The binder covers a patch on a VRR-NUC domain-containing protein from Thomasclavelia where two helical segments lie beside loops and a strand. One helix presents charged side chains next to aliphatic ones, and the other is mostly nonpolar at this site.

Target sequence: MAWNSRTNNKPEKEIEDYLVERIIDLGGMCPKWISPGTKGVPDRIVLMPNSTICFVETKREKGGRISPMQEWRARQLKQYGFITFFINTKPQVDKLVASLMKGEIPDAV

The binder is a nanobody (VHH) of 115 residues, with this starting sequence: QLQLVESGGGLVQAGGSMRLSCAASRNYGFGLMGWHRQAPGKQRELVAKIFFSNTEYADSVKGRFTISRDNTKNTVYLQMNSLKVEDTAVYYCAAYSFRLKETYWGQGTQVTVSS

Numbering is sequential along each chain and follows no antibody scheme. At the start, the binder's Y28 in CDR1 and S97, F98 and R99 in CDR3 meet the target's E21–G27 stretch. F51 and F52 in CDR2 lie around target P49, and framework residue N71 reaches target M101. All structures and binding outcomes described here are computed, and none has been measured.

## Variant 1: F98R

With F98R in CDR3, the variant ranks far lower than the starting design, the initial running best. The phenylalanine rests against target L26 and G27, whereas the arginine variant cannot be placed reliably. A charged group probably suits this nonpolar spot poorly.

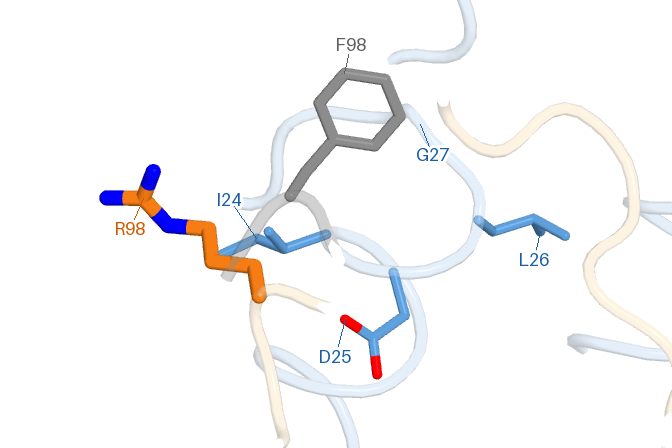
F98R is shown with the old side chain in gray, the new one in orange and target I24, D25, L26 and G27 in blue. Dashes in these pictures mark polar contacts in a single prediction; the discussion ignores those that don't recur across predictions.

## Variant 2: Y28T

Predicted binding is much weaker with Y28T in CDR1. The tyrosine lies against target R22, and with threonine no dependable binding mode emerges. The short, branched side chain may be unable to replace the ring's broad contact.

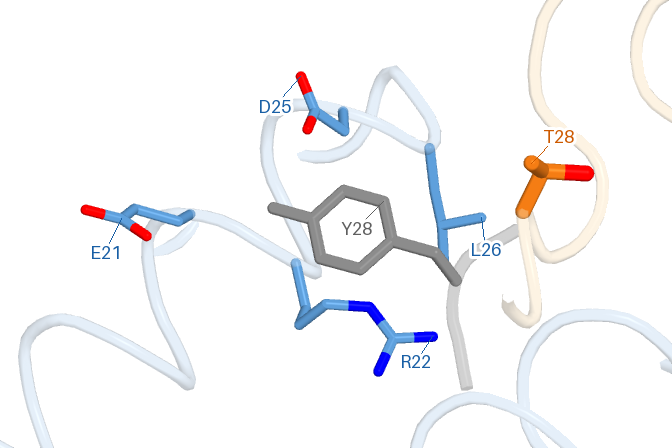
Y28T is laid onto the starting pose beside target E21, R22, D25 and L26.

## Variant 3: S97L

The CDR3 edit S97L is predicted to destabilize the complex. The serine forms a hydrogen bond with target D25, which a leucine side chain cannot do, and the variant's placement is uncertain. Hydrocarbon beside a carboxylate is a likely cost.

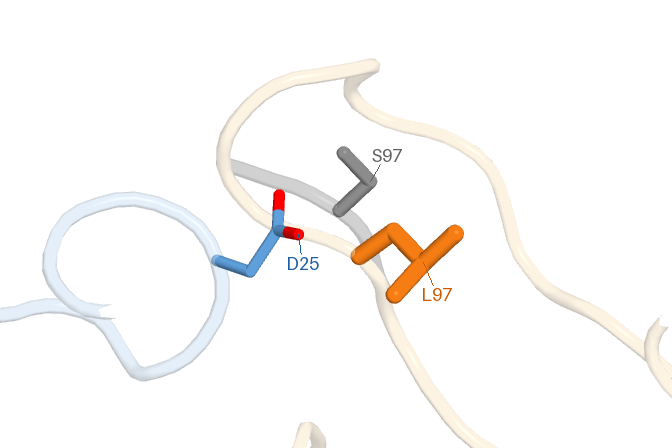
S97L is shown beside target D25.

## Variant 4: F30K

F30K, in CDR1, ranks far lower. The phenylalanine only grazes target L26 and M101, yet lysine leaves the binder without a well-defined position. Such light contacts do not explain the loss, and the ring may instead support the loop's shape.

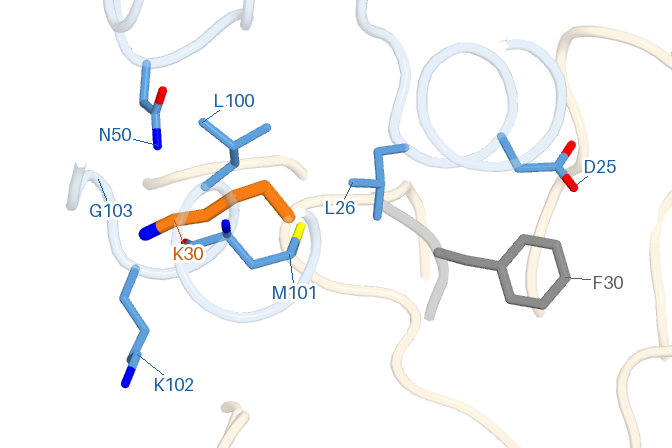
F30K is superimposed on the starting pose near target D25, L26, N50 and M101.

## Variant 5: S97R

Predicted binding is essentially unchanged by S97R. The serine's hydrogen bond gives way to salt bridges with target E21 and D25 and packing against D25, while binder Y28, G31 and F98 gain hydrogen bonds to D25. The cost of ordering and desolvating a long side chain may offset these gains. The running best keeps serine.

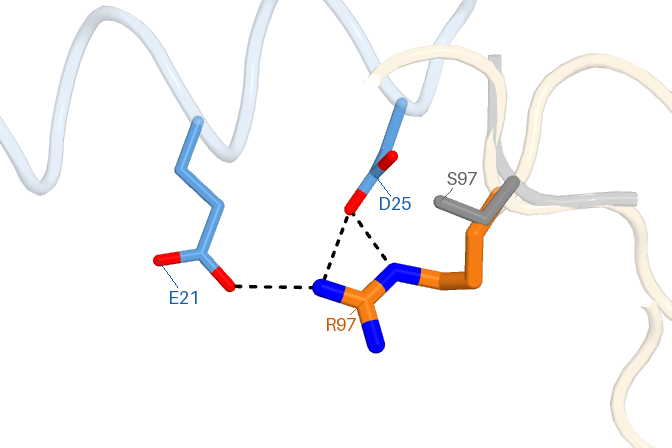
S97R is shown with target E21 and D25.

## Variant 6: F98L

F98L is predicted to destabilize the complex severely. The ring's packing against target L26 and G27 is replaced by no trustworthy arrangement. Since leucine fails as arginine does, hydrophobicity alone seems insufficient, and the ring's size or flatness probably matters.

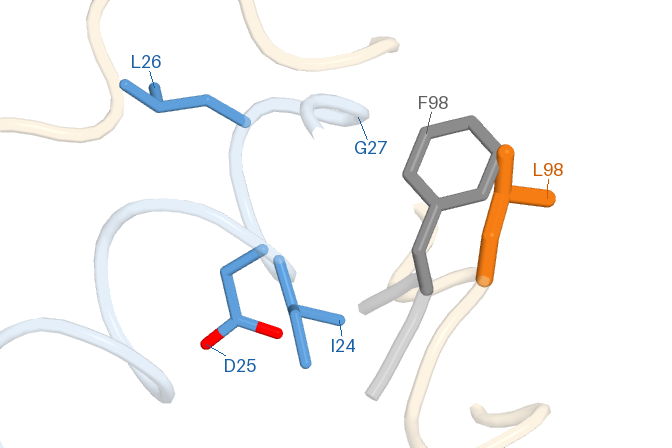
F98L is laid onto the starting pose near target I24, D25, L26 and G27.

## Variant 7: S97H

The S97H variant ranks lower. Its position on the target is unresolved, so it is unclear whether anything replaces the serine's bond to target D25. Histidine can donate hydrogen bonds, but its rigid ring may fit less readily than a small serine or a flexible arginine.

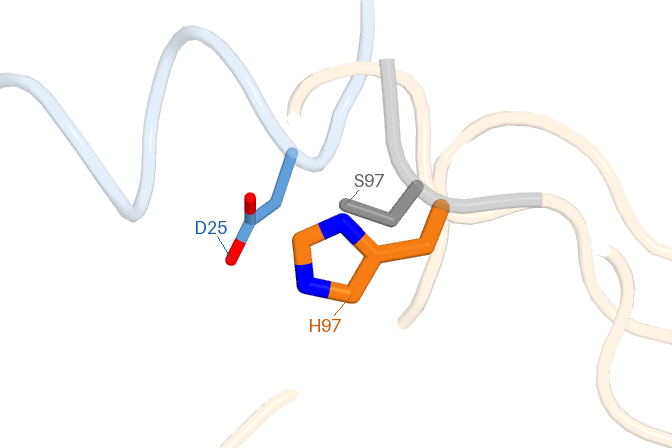
S97H is shown next to target D25.

## Variant 8: G31V

With G31V in CDR1, predicted binding is far weaker. The glycine makes only faint contact with target D25, L26 and M101, and the valine variant has no reliable placement. A branched side chain may crowd the site or distort the loop's backbone.

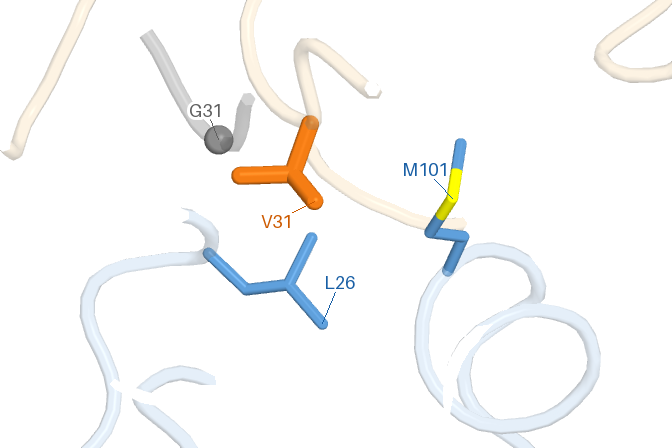
G31V is shown with target L26 and M101.

## Variant 9: F30S

F30S ranks much lower than the running best. Removing the ring that skims target L26 and M101 again leaves the complex poorly defined. Serine is small and neutral, so the problem it shares with lysine is probably the missing ring.

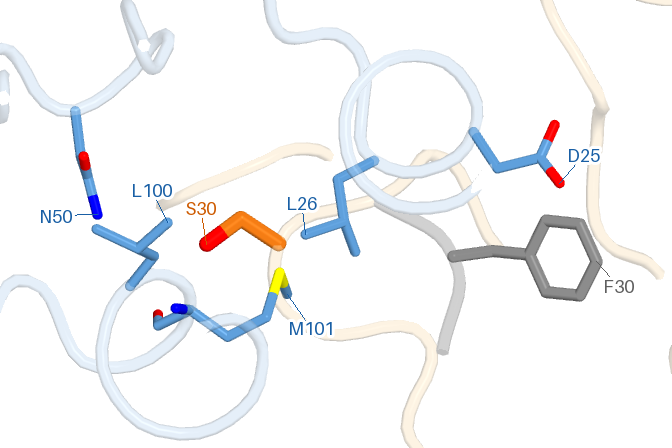
F30S is superimposed on the starting pose near target D25, L26, N50 and M101.

## Variant 10: G29I

The CDR1 edit G29I is predicted to stabilize the complex greatly. Where glycine scarcely reaches target R22 and L26, isoleucine packs against L26, V97, A98 and M101, spanning both helices. Binder Y28 also gains packing and a hydrogen bond with target D25, and the backbones of binder G31 and target D25 become hydrogen-bonded. Covering this nonpolar patch plausibly buries hydrophobic surface and seats the whole loop. This variant becomes the running best.

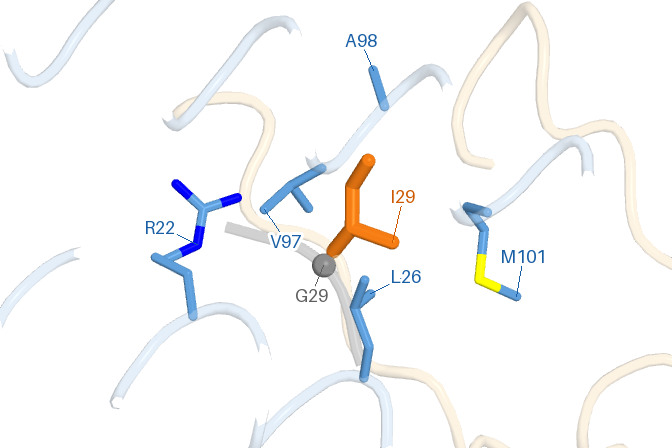
G29I is shown among target R22, L26, V97, A98 and M101.

## Variant 11: Y28P

Added to G29I, Y28P ranks far lower. Proline still touches target R22 but lacks the tyrosine's packing and hydrogen bond with D25. The backbone bond from binder G31 to D25 also disappears, as do the contacts of binder R69 with target M101 and binder F98 with target I24, although F98 gains target L26. As with threonine, losing the phenolic ring is a likely cause, and proline may also bend the loop.

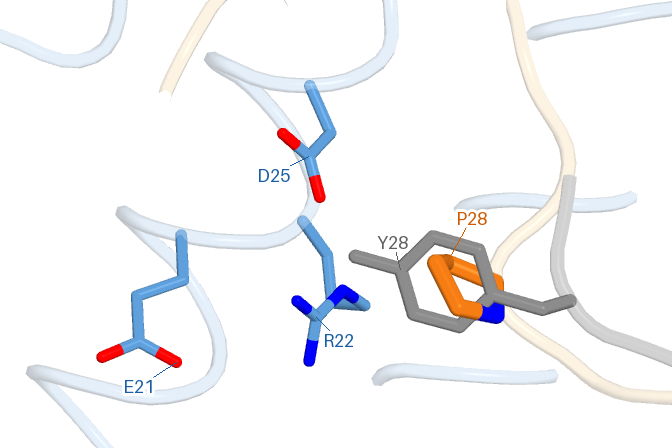
Y28P is shown with target E21, R22 and D25.

## Variant 12: G31A

Predicted binding is weaker when G31A joins G29I. Alanine packs against target L26 and M101 but forfeits the glycine's backbone bond to D25. Binder F98 gains contacts with target D25 and L26, while binder I29, F51 and R69 lose theirs with target L26, G27 and M101, respectively. Together with valine, this suggests that even a methyl group displaces neighboring interactions.

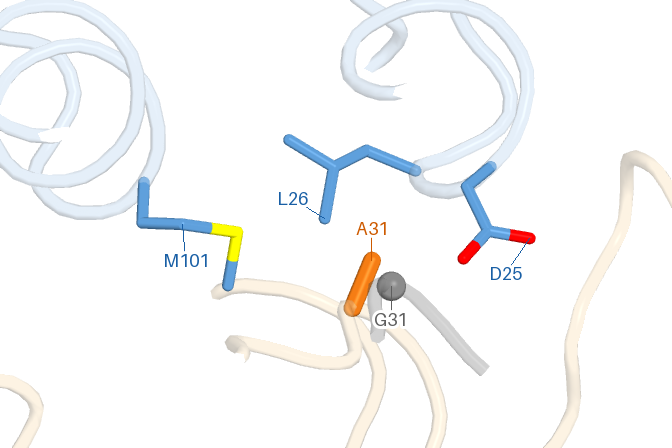
G31A is shown beside target D25, L26 and M101.

## Variant 13: R99T

R99T in CDR3 ranks higher than G29I alone. In that design the arginine packs against target E21 and bonds to D25 through its own backbone, without the salt bridge to D25 that it makes at the start. Threonine keeps these contacts and adds hydrogen bonds to D25 and the backbone of E21. A short hydroxyl-bearing side chain seems well matched to this close approach to the helix. G29I/R99T is carried forward as the running best.

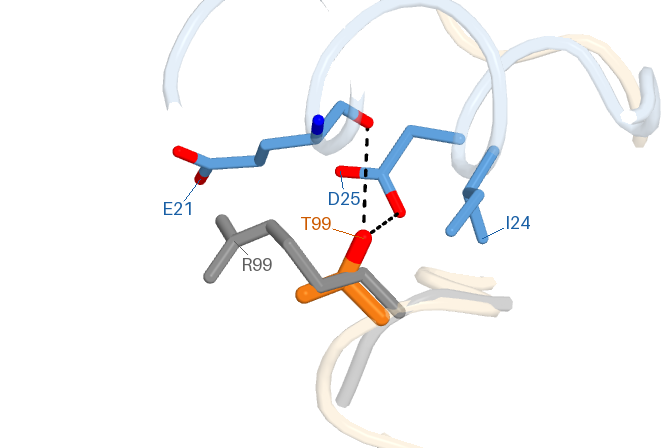
R99T is shown with target E21, I24 and D25.

## Variant 14: F52Y

The CDR2 edit F52Y is predicted to destabilize the complex sharply. The phenylalanine nestles among target M48, P49, N50 and M101, whereas the tyrosine variant finds no convincing fit. This largely nonpolar site may lack room or a bonding partner for the added hydroxyl.

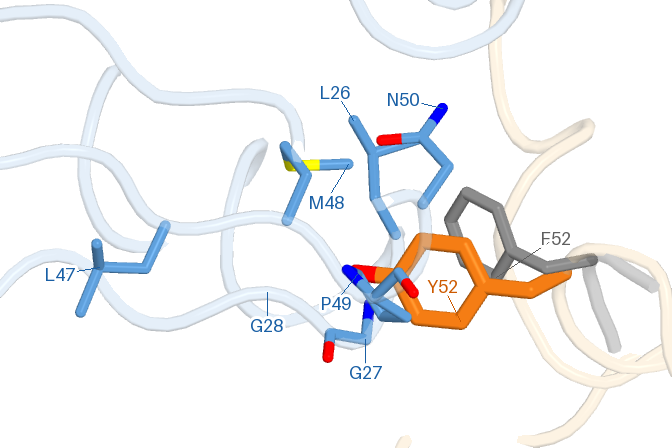
F52Y is laid onto the earlier design's pose near target L26, M48, P49 and N50.

## Variant 15: F51R

F51R, also in CDR2, ranks far lower. The ring lies against target G27 and P49, and with arginine the binder's location becomes uncertain. Glycine and proline offer surfaces suited to an aromatic face, and probably little compensation for burying a charge.

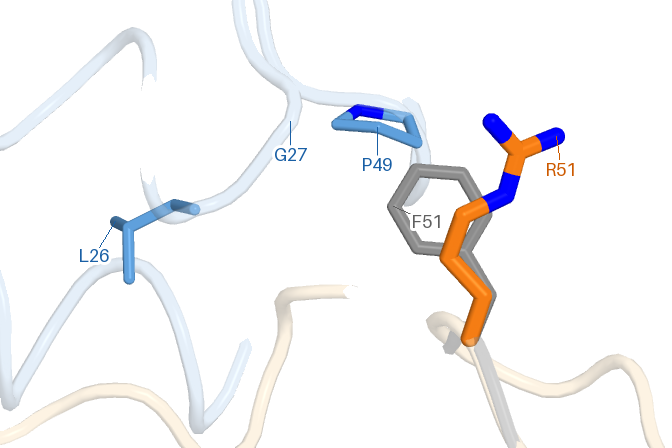
F51R is superimposed on the earlier design's pose beside target L26, G27 and P49.

## Variant 16: F30Y

With F30Y, predicted binding is weaker. In the running best the phenylalanine only brushes target D25. Tyrosine packs against it, and binder Y28 gains a hydrogen bond to target E21, so the contacts do not account for the decline. The loss is milder than with lysine or serine, consistent with a role for the ring.

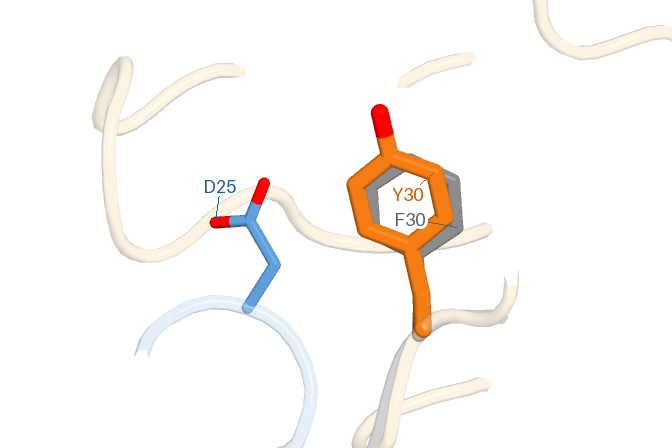
F30Y is shown beside target D25.

## Variant 17: F30Q

The F30Q variant ranks far lower. Glutamine makes fuller contact with target D25 than phenylalanine does, but binder Y28 loses its packing and hydrogen bond there. All the replacements at this position fit the inference that a nonpolar ring helps organize CDR1.

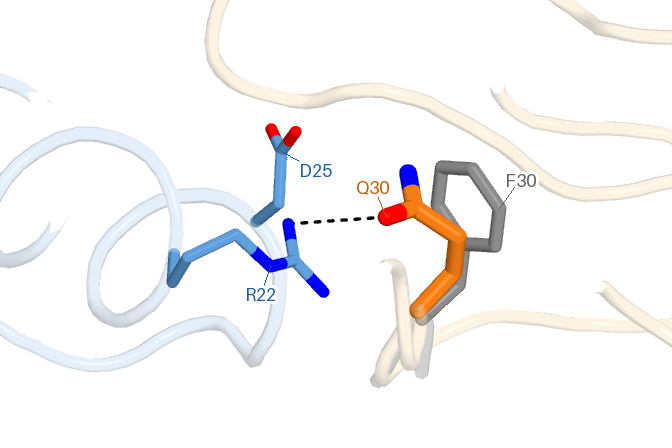
F30Q is shown with target R22 and D25.

## The final design and what the target favors

The best design overall is G29I/R99T. It ranks far higher than the start, and its interface is predicted with moderate confidence.

Final sequence: QLQLVESGGGLVQAGGSMRLSCAASRNYIFGLMGWHRQAPGKQRELVAKIFFSNTEYADSVKGRFTISRDNTKNTVYLQMNSLKVEDTAVYYCAAYSFTLKETYWGQGTQVTVSS

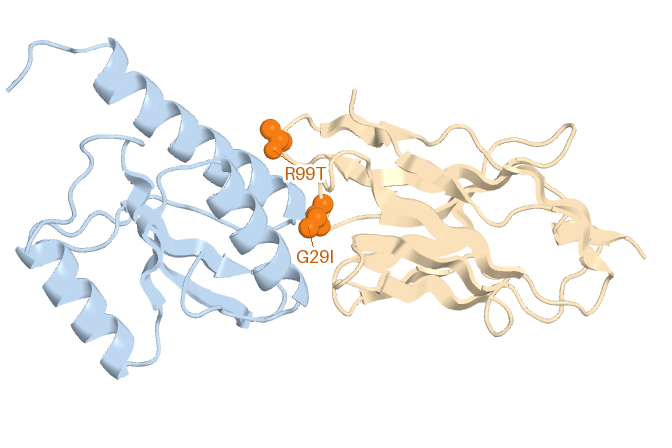
The final complex is shown with the target in pale blue, the binder in pale orange and the side chains introduced by G29I/R99T as orange spheres.

The predictions favor a binder that covers the target's nonpolar surface while surrounding target D25 with hydrogen bond donors. For packing, they favor an aliphatic side chain, isoleucine, at binder position 29, against target L26, V97, A98 and M101. They also favor phenylalanines at binder positions 51 and 52, around target P49, and at 98, beside target I24 and G27. Around D25, the hydroxyl-bearing binder residues Y28, S97 and T99 serve well, with arginine at 97 tolerated but no better. Within CDR1, G31 is best left without a side chain, and F30 matters despite its slight contact. Framework residues R69 and N71 touch target M101, but their preferences are untested.

The changes to avoid, by these predictions, are removing the aromatic rings at binder positions 28, 30, 51 and 98, adding a hydroxyl at 30 or 52, adding bulk at 31, and placing leucine or histidine at 97.